# Tuning an antibody Fv against a VOC domain protein

The target, a VOC domain-containing protein from the PVC group: MNVERVKYVIWANDMDRALNFYETVFDGEIAKRSEVISEVVVAGATIGIHGGGEGSVTWTGMTFQVADVVQGASEVKAAGGTLTREPQEEDGEPPHLAMCRDPEGNEFMLTRKRS

The starting antibody Fv: VH: QVQLQQSGGGSVKPGGSLKLSCSASGFSLTGGFVSWVRQTPEKRLEWVASMFSKDTTKYPDTVKGRFTISRDTVKNIVYLQMSSLRSEDTAMYYCVRLKRFGYYWGQGTTVTVSS VL: DVLLTQTPLSLPVSLGEQASISCRSSQSLEDDDDYTYQEWYLQKPGQSPKLLIYKVSNRASGVPDRFSGSGSGTDFTLKISRVEAEDLGIYYCFQPLDVVLTFGGGTKLEIK

Structure prediction before any mutation:
Amino acid sequence: MNVERVKYVIWANDMDRALNFYETVFDGEIAKRSEVISEVVVAGATIGIHGGGEGSVTWTGMTFQVADVVQGASEVKAAGGTLTREPQEEDGEPPHLAMCRDPEGNEFMLTRKRS
Amino acid sequence: QVQLQQSGGGSVKPGGSLKLSCSASGFSLTGGFVSWVRQTPEKRLEWVASMFSKDTTKYPDTVKGRFTISRDTVKNIVYLQMSSLRSEDTAMYYCVRLKRFGYYWGQGTTVTVSS
Amino acid sequence: DVLLTQTPLSLPVSLGEQASISCRSSQSLEDDDDYTYQEWYLQKPGQSPKLLIYKVSNRASGVPDRFSGSGSGTDFTLKISRVEAEDLGIYYCFQPLDVVLTFGGGTKLEIK
């Protein structure tokens, strides 16, 4: 099988709110904007966002690797997301995982590269 | 269970006004894409209003300036305010809401404009 | 403006026959990712329209496999391999091009 493209699709009730979240939190580039299907590119990966979401909590399997998970978690909250599992507060070794939800109910992880 | 329950409608003389209501249950209308579609006596389906992100609205020229779509996000109700009604506005009016595949449709509300 | 032209407008059939309904769009309904803004709806007497086919060829939940959709670009077809009495009603071609909803003129499927 010769794969030409991989795209993830998530669901949004409010398309502008969803696009603003991924643009603000992850510096996503909006490659296509429509109320039915939009596309945001984050670090070369395409996230399709389909309208007609109903706010249902959905585990997407998306994982965003960032330099600082605690800082990233704060940015998620500031942009209207929530945490479903807080990064662990520790001296010496920064947390490597946070469990997050965007404003539309799509759940994802923040991770960091281990030293 | 997701449902759109419509109310309002009835008979009015030309030049009259009516306000249609569409109450949603099982999902939020906040920020979502909703529309009004009418079915004429000839069984043609015609789009008459859309409301989407940031409460932005759009109308076809045939009703622009006479019809206004709005929503109450606390009560989870979408409205269609119709004014300066004409005989050609006689139709079954449906509220519709974008879903993951296709649209949810209300049960329909009859509007009759006649002398 | 997108215009959807359905043919025929009236389709009398015998039970058990195949039925075929055509829809032509004034502009392409495709995008780069094979997403095509084309659907088929059935409205039975006294009911709201109900989704049969989305994205050209995907049957909605509960729709029997005797219904099939096909097409690309501007030309789309709905086929019913063996018409049953419950299939009677009006069929609409539909496209939700962003925030503007466009319907075909409808095809009334009825018994000869």

The site combines the target's acidic Asp16, Glu35 and Glu54, its basic Arg5, Lys7 and Lys32, Trp11 on a strand, and loops carrying Asn13 and Gly52. Binder residues are prefixed H: (heavy) or L: (light) and numbered sequentially along each chain; unprefixed residues belong to the target. All structures and binding outcomes here are computed, not measured.

## CDR-H1, CDR-H2 and the light-chain aspartates

Problem 1. H:Phe52 rests against Glu35, while H:Ser53 hydrogen-bonds to Glu35 and the Asp16 backbone. What follows from mutating H:Phe52 to Ser and H:Ser53 to Thr?

Solution. Computed binding goes down sharply, and no reliable pose emerges. Lost packing or crowding by threonine's methyl group could be responsible. The starting design stays.

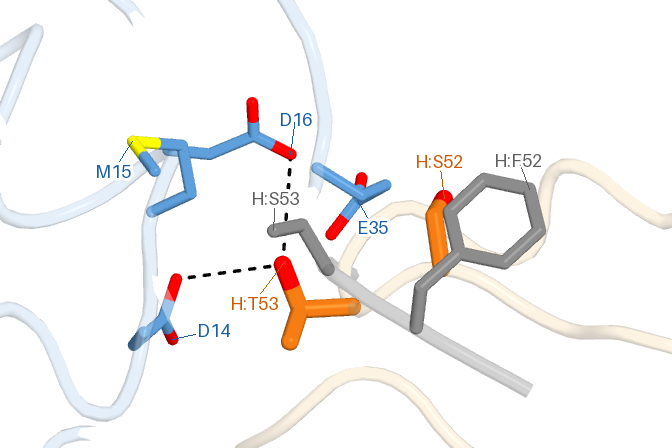
H:Phe52 to Ser and H:Ser53 to Thr near Asp16 and Glu35, with old side chains gray, new ones orange and target residues blue. Here and below, any dashes link polar atoms that lie close in one sampled model; some don't hold up in repeat predictions, and the text doesn't count them.

Problem 2. H:Ser28 grazes Asn13, H:Thr30 makes a backbone hydrogen bond to it, and L:Asp33 forms salt bridges with Arg5 and Lys7 near Glu39. How do H:Ser28 to Asn, H:Thr30 to Asp and L:Asp33 to Gln fare?

Solution. They are predicted to be harmless, but are not kept. Both Asn13 contacts persist, and L:Gln33 hydrogen-bonds to Arg5. L:Asp34 takes up a salt bridge with Lys7, so neighbouring aspartates may cover for one another.

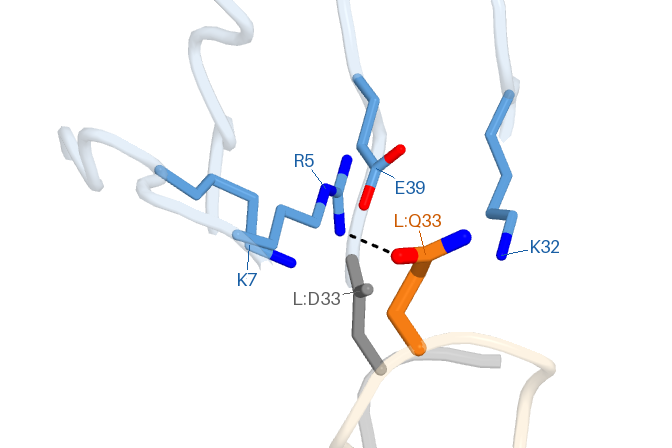
L:Asp33 to Gln among Arg5, Lys7, Lys32 and Glu39.

Problem 3. H:Phe33 only brushes Asn13, and H:Phe52 lies against Glu35. What is the effect of H:Phe33 to Leu with H:Phe52 to Ala?

Solution. The pair comes out ahead in the prediction, giving the best design so far. H:Leu33 lightly touches Glu35, H:Ala52 still meets it, and H:Ser53 gains a backbone hydrogen bond to it. Less bulk may let the loop settle closer.

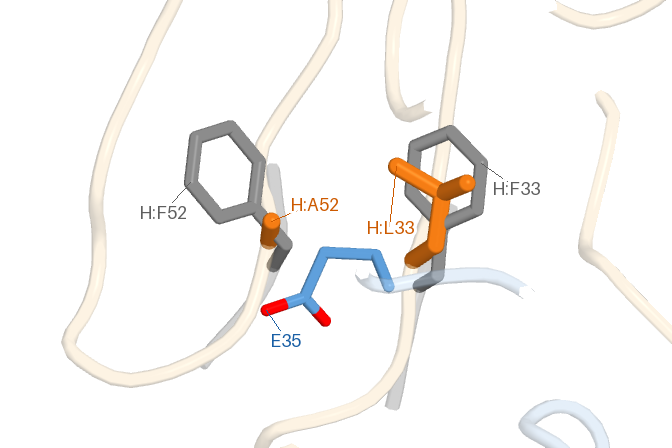
H:Phe33 to Leu and H:Phe52 to Ala beside Glu35.

Problem 4. H:Gly31 skims Asn13 and Asp14, H:Arg97 hydrogen-bonds to Asn13 and the Gly53 backbone, and L:Asp98 bonds to the Glu35 backbone. What do H:Gly31 to Lys, H:Arg97 to Ser and L:Asp98 to Thr do?

Solution. The variant underperforms badly in silico and is dropped, with no dependable pose. Serine is probably too short to replace arginine's bonds, though any of the mutations could contribute.

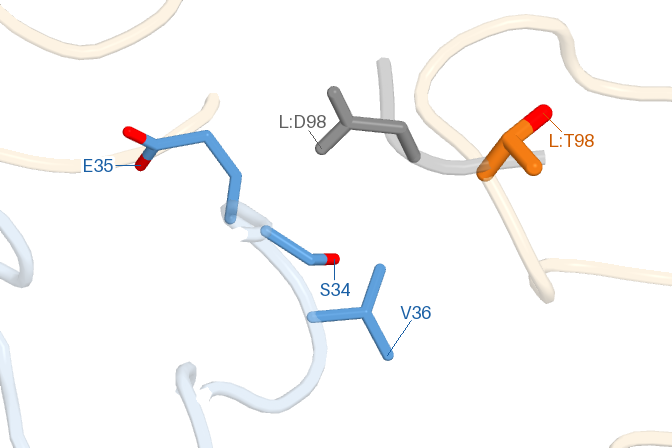
L:Asp98 to Thr next to Ser34, Glu35 and Val36.

Problem 5. H:Gly31 has little contact with Asn13 and Asp14, and H:Ala52 sits against Glu35. How does the design respond to H:Gly31 to Asp and H:Ala52 to Ser?

Solution. Computed binding holds level, and neither mutation is kept. H:Ser52 maintains the packing. H:Asp31 forms a salt bridge with Arg17 but approaches the like-charged Asp14, and H:Arg97 loses its Gly53 bond. Gains and costs plausibly cancel.

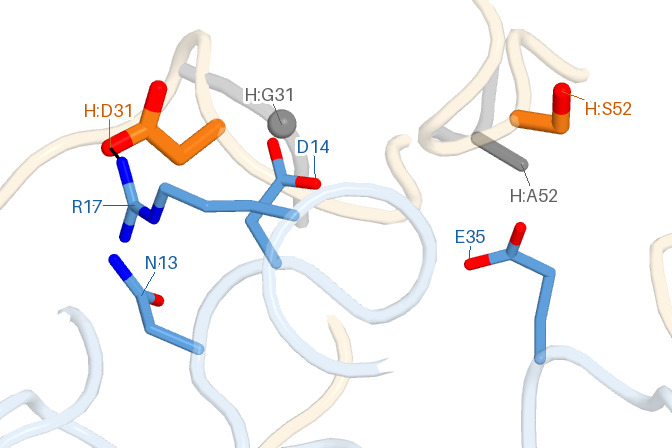
H:Gly31 to Asp and H:Ala52 to Ser with Asp14, Arg17 and Glu35.

## Around Glu35 and the target's glycine loop

Problem 6. H:Leu33 hardly reaches Glu35, while H:Leu98 lies across Gly51 and Gly52. What comes of H:Leu33 to Phe and H:Leu98 to Pro?

Solution. The modelled interface improves, and both mutations carry forward. The restored H:Phe33 packs against Glu35, H:Pro98 and H:Arg97 against Gly52, and L:Asp31 and L:Pro96 against Val36. Proline may stiffen CDR-H3 while the ring fills space, but their contributions cannot be separated.

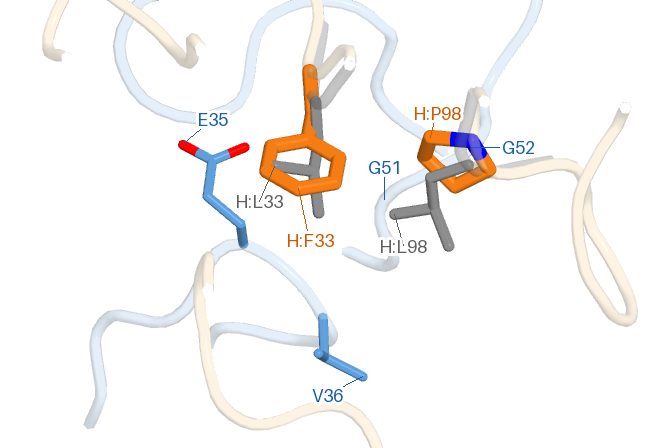
H:Leu33 to Phe and H:Leu98 to Pro with Glu35, Val36, Gly51 and Gly52.

Problem 7. H:Phe33 now leans on Glu35, L:Asp34 pairs with Arg5 and Lys7, and L:Asp98 bonds to the Glu35 backbone. Where do H:Phe33 to Gln, L:Asp34 to Thr and L:Asp98 to Gln lead?

Solution. This trial comes out far behind in the prediction and is discarded. H:Gln33 and L:Thr34 find no lasting partner, L:Gln98 only grazes Val36, and L:Asp32 loses its Lys7 salt bridge. Shedding packing and charge pairing together probably costs too much.

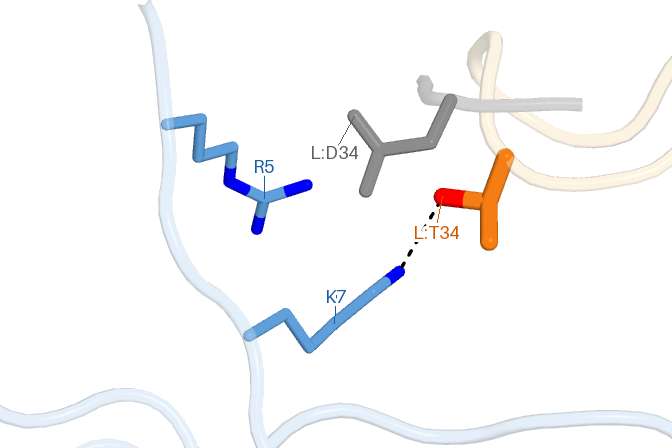
L:Asp34 to Thr beside Arg5 and Lys7.

Problem 8. H:Phe33 contacts Glu35, and H:Ser53 hydrogen-bonds to Asp14, Glu35 and the backbones of Met15 and Asp16. What happens with H:Phe33 to Leu and H:Ser53 to Thr?

Solution. The modelled interface deteriorates greatly, so neither is kept. H:Leu33 scarcely touches Glu35, and H:Thr53 rests on Asp14 and Asp16 without serine's hydrogen bonds. Threonine is the likelier cause here and in trial 1, since its companions, H:Leu33 and H:Ser52, are tolerated in other trials.

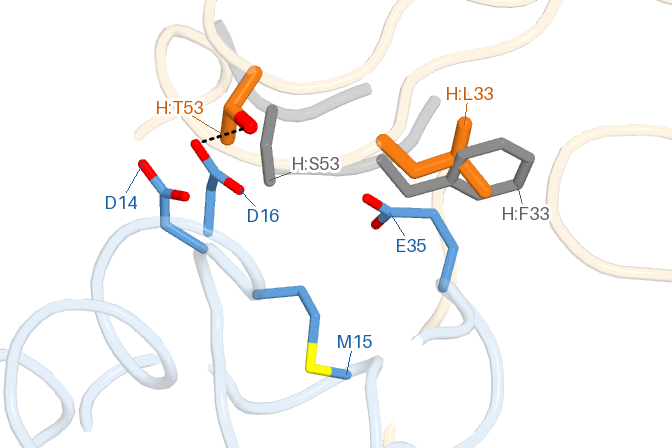
H:Phe33 to Leu and H:Ser53 to Thr near Asp14, Met15, Asp16 and Glu35.

Problem 9. H:Gly31 sits at the edge of Asn13 and Asp14, while H:Arg97 bonds to Asn13 and the Gly52 and Gly53 backbones. What results from H:Gly31 to Arg and H:Arg97 to Glu?

Solution. Predicted to be very harmful, the pair yields no trustworthy pose and is set aside. Glutamate cannot donate hydrogen bonds to backbone carbonyls as arginine can, which may explain this. H:Arg31 might also be too bulky.

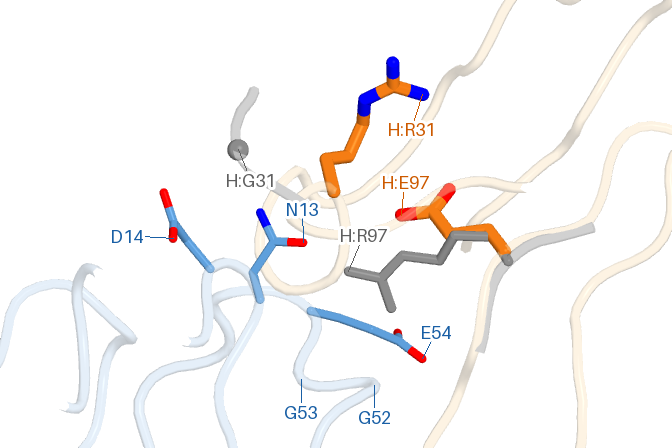
H:Gly31 to Arg and H:Arg97 to Glu, overlaid on the earlier design's pose, with Asn13, Asp14, Gly52 and Gly53.

## The light-chain loops and CDR-H3

Problem 10. H:Arg100 lies on Trp11, L:Asp32 pairs with Lys7, and L:Tyr37 contacts Val36 and Ile37 while hydrogen-bonding to His50. How do H:Arg100 to Lys, L:Asp32 to Ser and L:Tyr37 to Phe compare with the best design so far?

Solution. They perform about equally in silico and are not adopted. H:Lys100 and L:Phe37 preserve the packing on Trp11, Val36 and Ile37. The His50 bond goes and L:Ser32 merely brushes Lys32, but a new salt bridge from L:Asp31 to Lys32 may compensate.

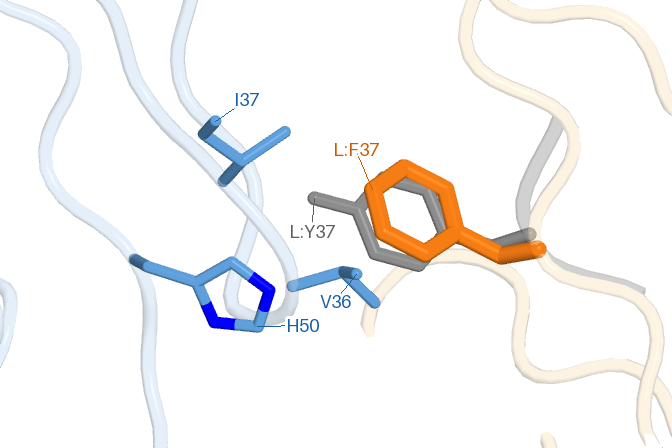
L:Tyr37 to Phe with Val36, Ile37 and His50.

Problem 11. H:Arg97 bonds to Asn13, Gly52 and Gly53, while L:Asp31 bonds to Lys32 and Ser34 and touches Val36. What do H:Arg97 to Tyr and L:Asp31 to Asn bring?

Solution. Computed binding goes down steeply, and the variant is dropped. H:Tyr97 retains only the Asn13 bond, and L:Asn31 bonds only to Lys32. Releasing the glycine loop, Ser34 or both probably accounts for the fall.

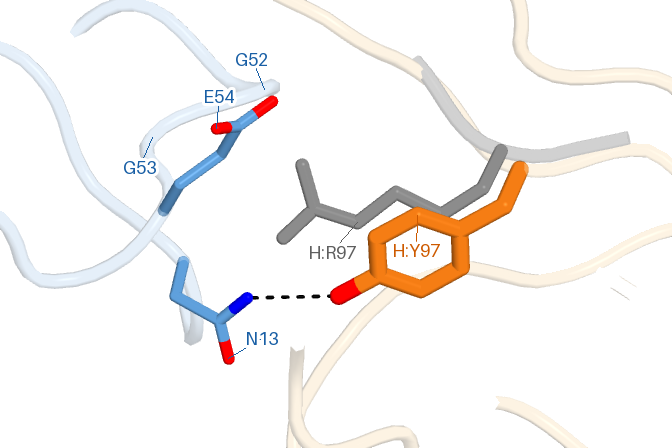
H:Arg97 to Tyr near Asn13, Gly52, Gly53 and Glu54.

Problem 12. H:Ala52 touches Glu35, whose backbone bonds to L:Asp98. What is expected of H:Ala52 to Arg with L:Asp98 to Tyr?

Solution. The pair falls far behind in the prediction and is not kept. No reliable pose is available to explain why. Although arginine complements glutamate's charge, two large side chains may overcrowd this spot.

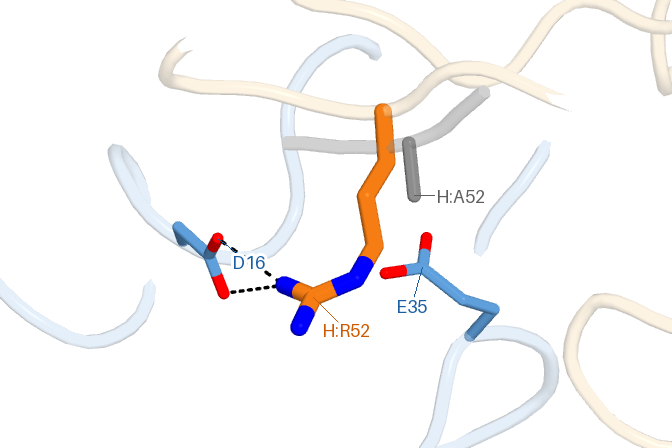
H:Ala52 to Arg beside Asp16 and Glu35.

Problem 13. H:Lys99 grazes Gly51, Gly52 and Glu54, L:Tyr35 skims Lys7 and Ile37, and L:Pro96 rests on Val36. How do H:Lys99 to Gly, L:Tyr35 to Phe and L:Pro96 to Val fare?

Solution. The variant outperforms the best design so far in silico and replaces it. L:Phe35 packs against Ile37, L:Val96 keeps the Val36 contact, and H:Gly99 remains marginal. A better nonpolar fit is plausible, although H:Phe33 loses its Glu35 packing and no mutation is tested alone.

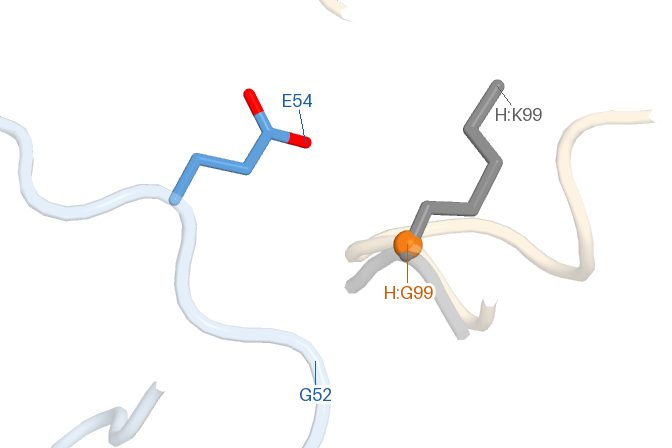
H:Lys99 to Gly near Gly52 and Glu54.

## CDR-H1 and the Asn13 loop

Problem 14. H:Gly31 lightly touches Asn13 through Met15, H:Gly99 brushes Trp11, Gly52 and Glu54, and L:Asp34 pairs with Arg5 and Lys7. What follows H:Gly31 to Leu, H:Gly99 to Pro and L:Asp34 to Leu?

Solution. These mutations are predicted to be strongly harmful and are discarded. The pose is uncertain, but leucine cannot form salt bridges, and replacing two glycines may strain the loops.

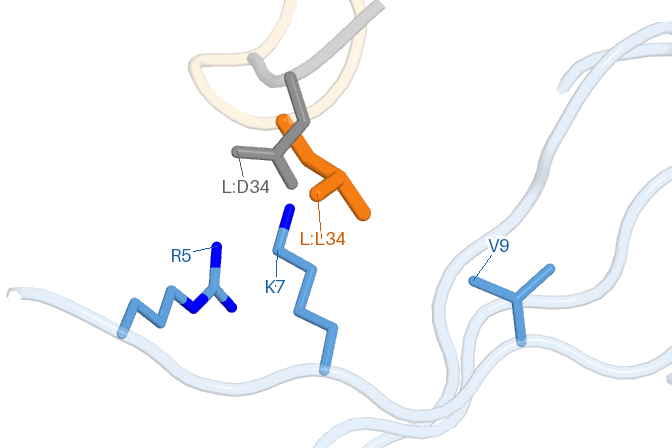
L:Asp34 to Leu with Arg5, Lys7 and Val9.

Problem 15. H:Gly32 just reaches Asn13, and H:Phe33 grazes Asn13 and Glu35. What is the effect of H:Gly32 to Arg and H:Phe33 to Tyr?

Solution. In silico the variant underperforms by a wide margin, with no dependable pose, and is dropped. The sparse original contacts do not explain this; the loop may lack room for added bulk.

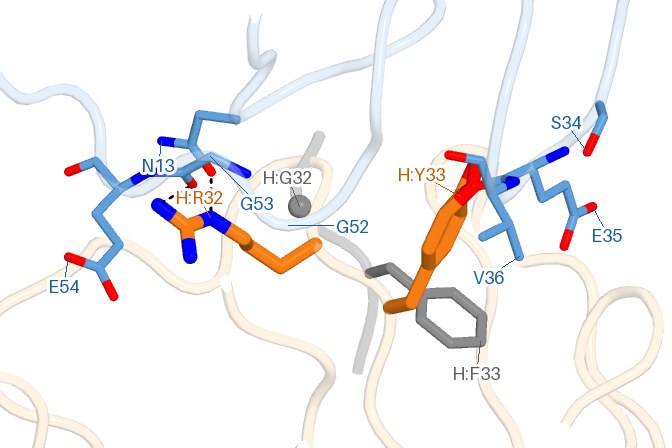
H:Gly32 to Arg and H:Phe33 to Tyr among Asn13, Glu35, Val36 and Gly52.

## The whole interface

The overall best design comes from trial 13: VH: QVQLQQSGGGSVKPGGSLKLSCSASGFSLTGGFVSWVRQTPEKRLEWVASMASKDTTKYPDTVKGRFTISRDTVKNIVYLQMSSLRSEDTAMYYCVRPGRFGYYWGQGTTVTVSS VL: DVLLTQTPLSLPVSLGEQASISCRSSQSLEDDDDFTYQEWYLQKPGQSPKLLIYKVSNRASGVPDRFSGSGSGTDFTLKISRVEAEDLGIYYCFQVLDVVLTFGGGTKLEIK

It carries H:Phe52 to Ala, H:Leu98 to Pro, H:Lys99 to Gly, L:Tyr35 to Phe and L:Pro96 to Val. It comes out far ahead of the start in the prediction, with a confidently modelled interface.

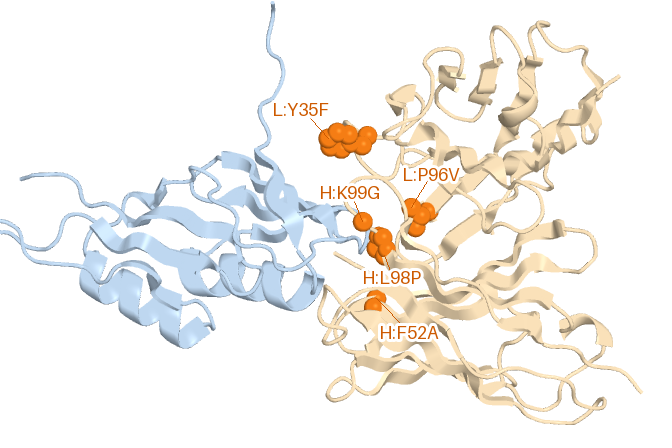
The final complex, with the target pale blue, the binder pale orange and side chains that differ from the start as orange spheres.

Because every trial combines mutations, the preferences of single positions are inferred. The predictions favor two hydrogen-bonding anchors: a small serine at H:53 between Asp16 and Glu35, and a long arginine at H:97 reaching Asn13 and the glycine loop. They also favor aspartates from L:31 to L:34 facing Arg5, Lys7 and Lys32, and another at L:98 for the Glu35 backbone. For packing, they favor a small residue at H:52, proline at H:98, a long side chain at H:100 on Trp11, and aromatic or nonpolar groups at L:35, L:37 and L:96 over Val36 and Ile37.

Replacing L:Asp32 or L:Asp33 appears tolerable. The predictions argue against replacing either anchor, L:Asp34 or L:Asp98, and against putting large side chains at H:31 or H:32.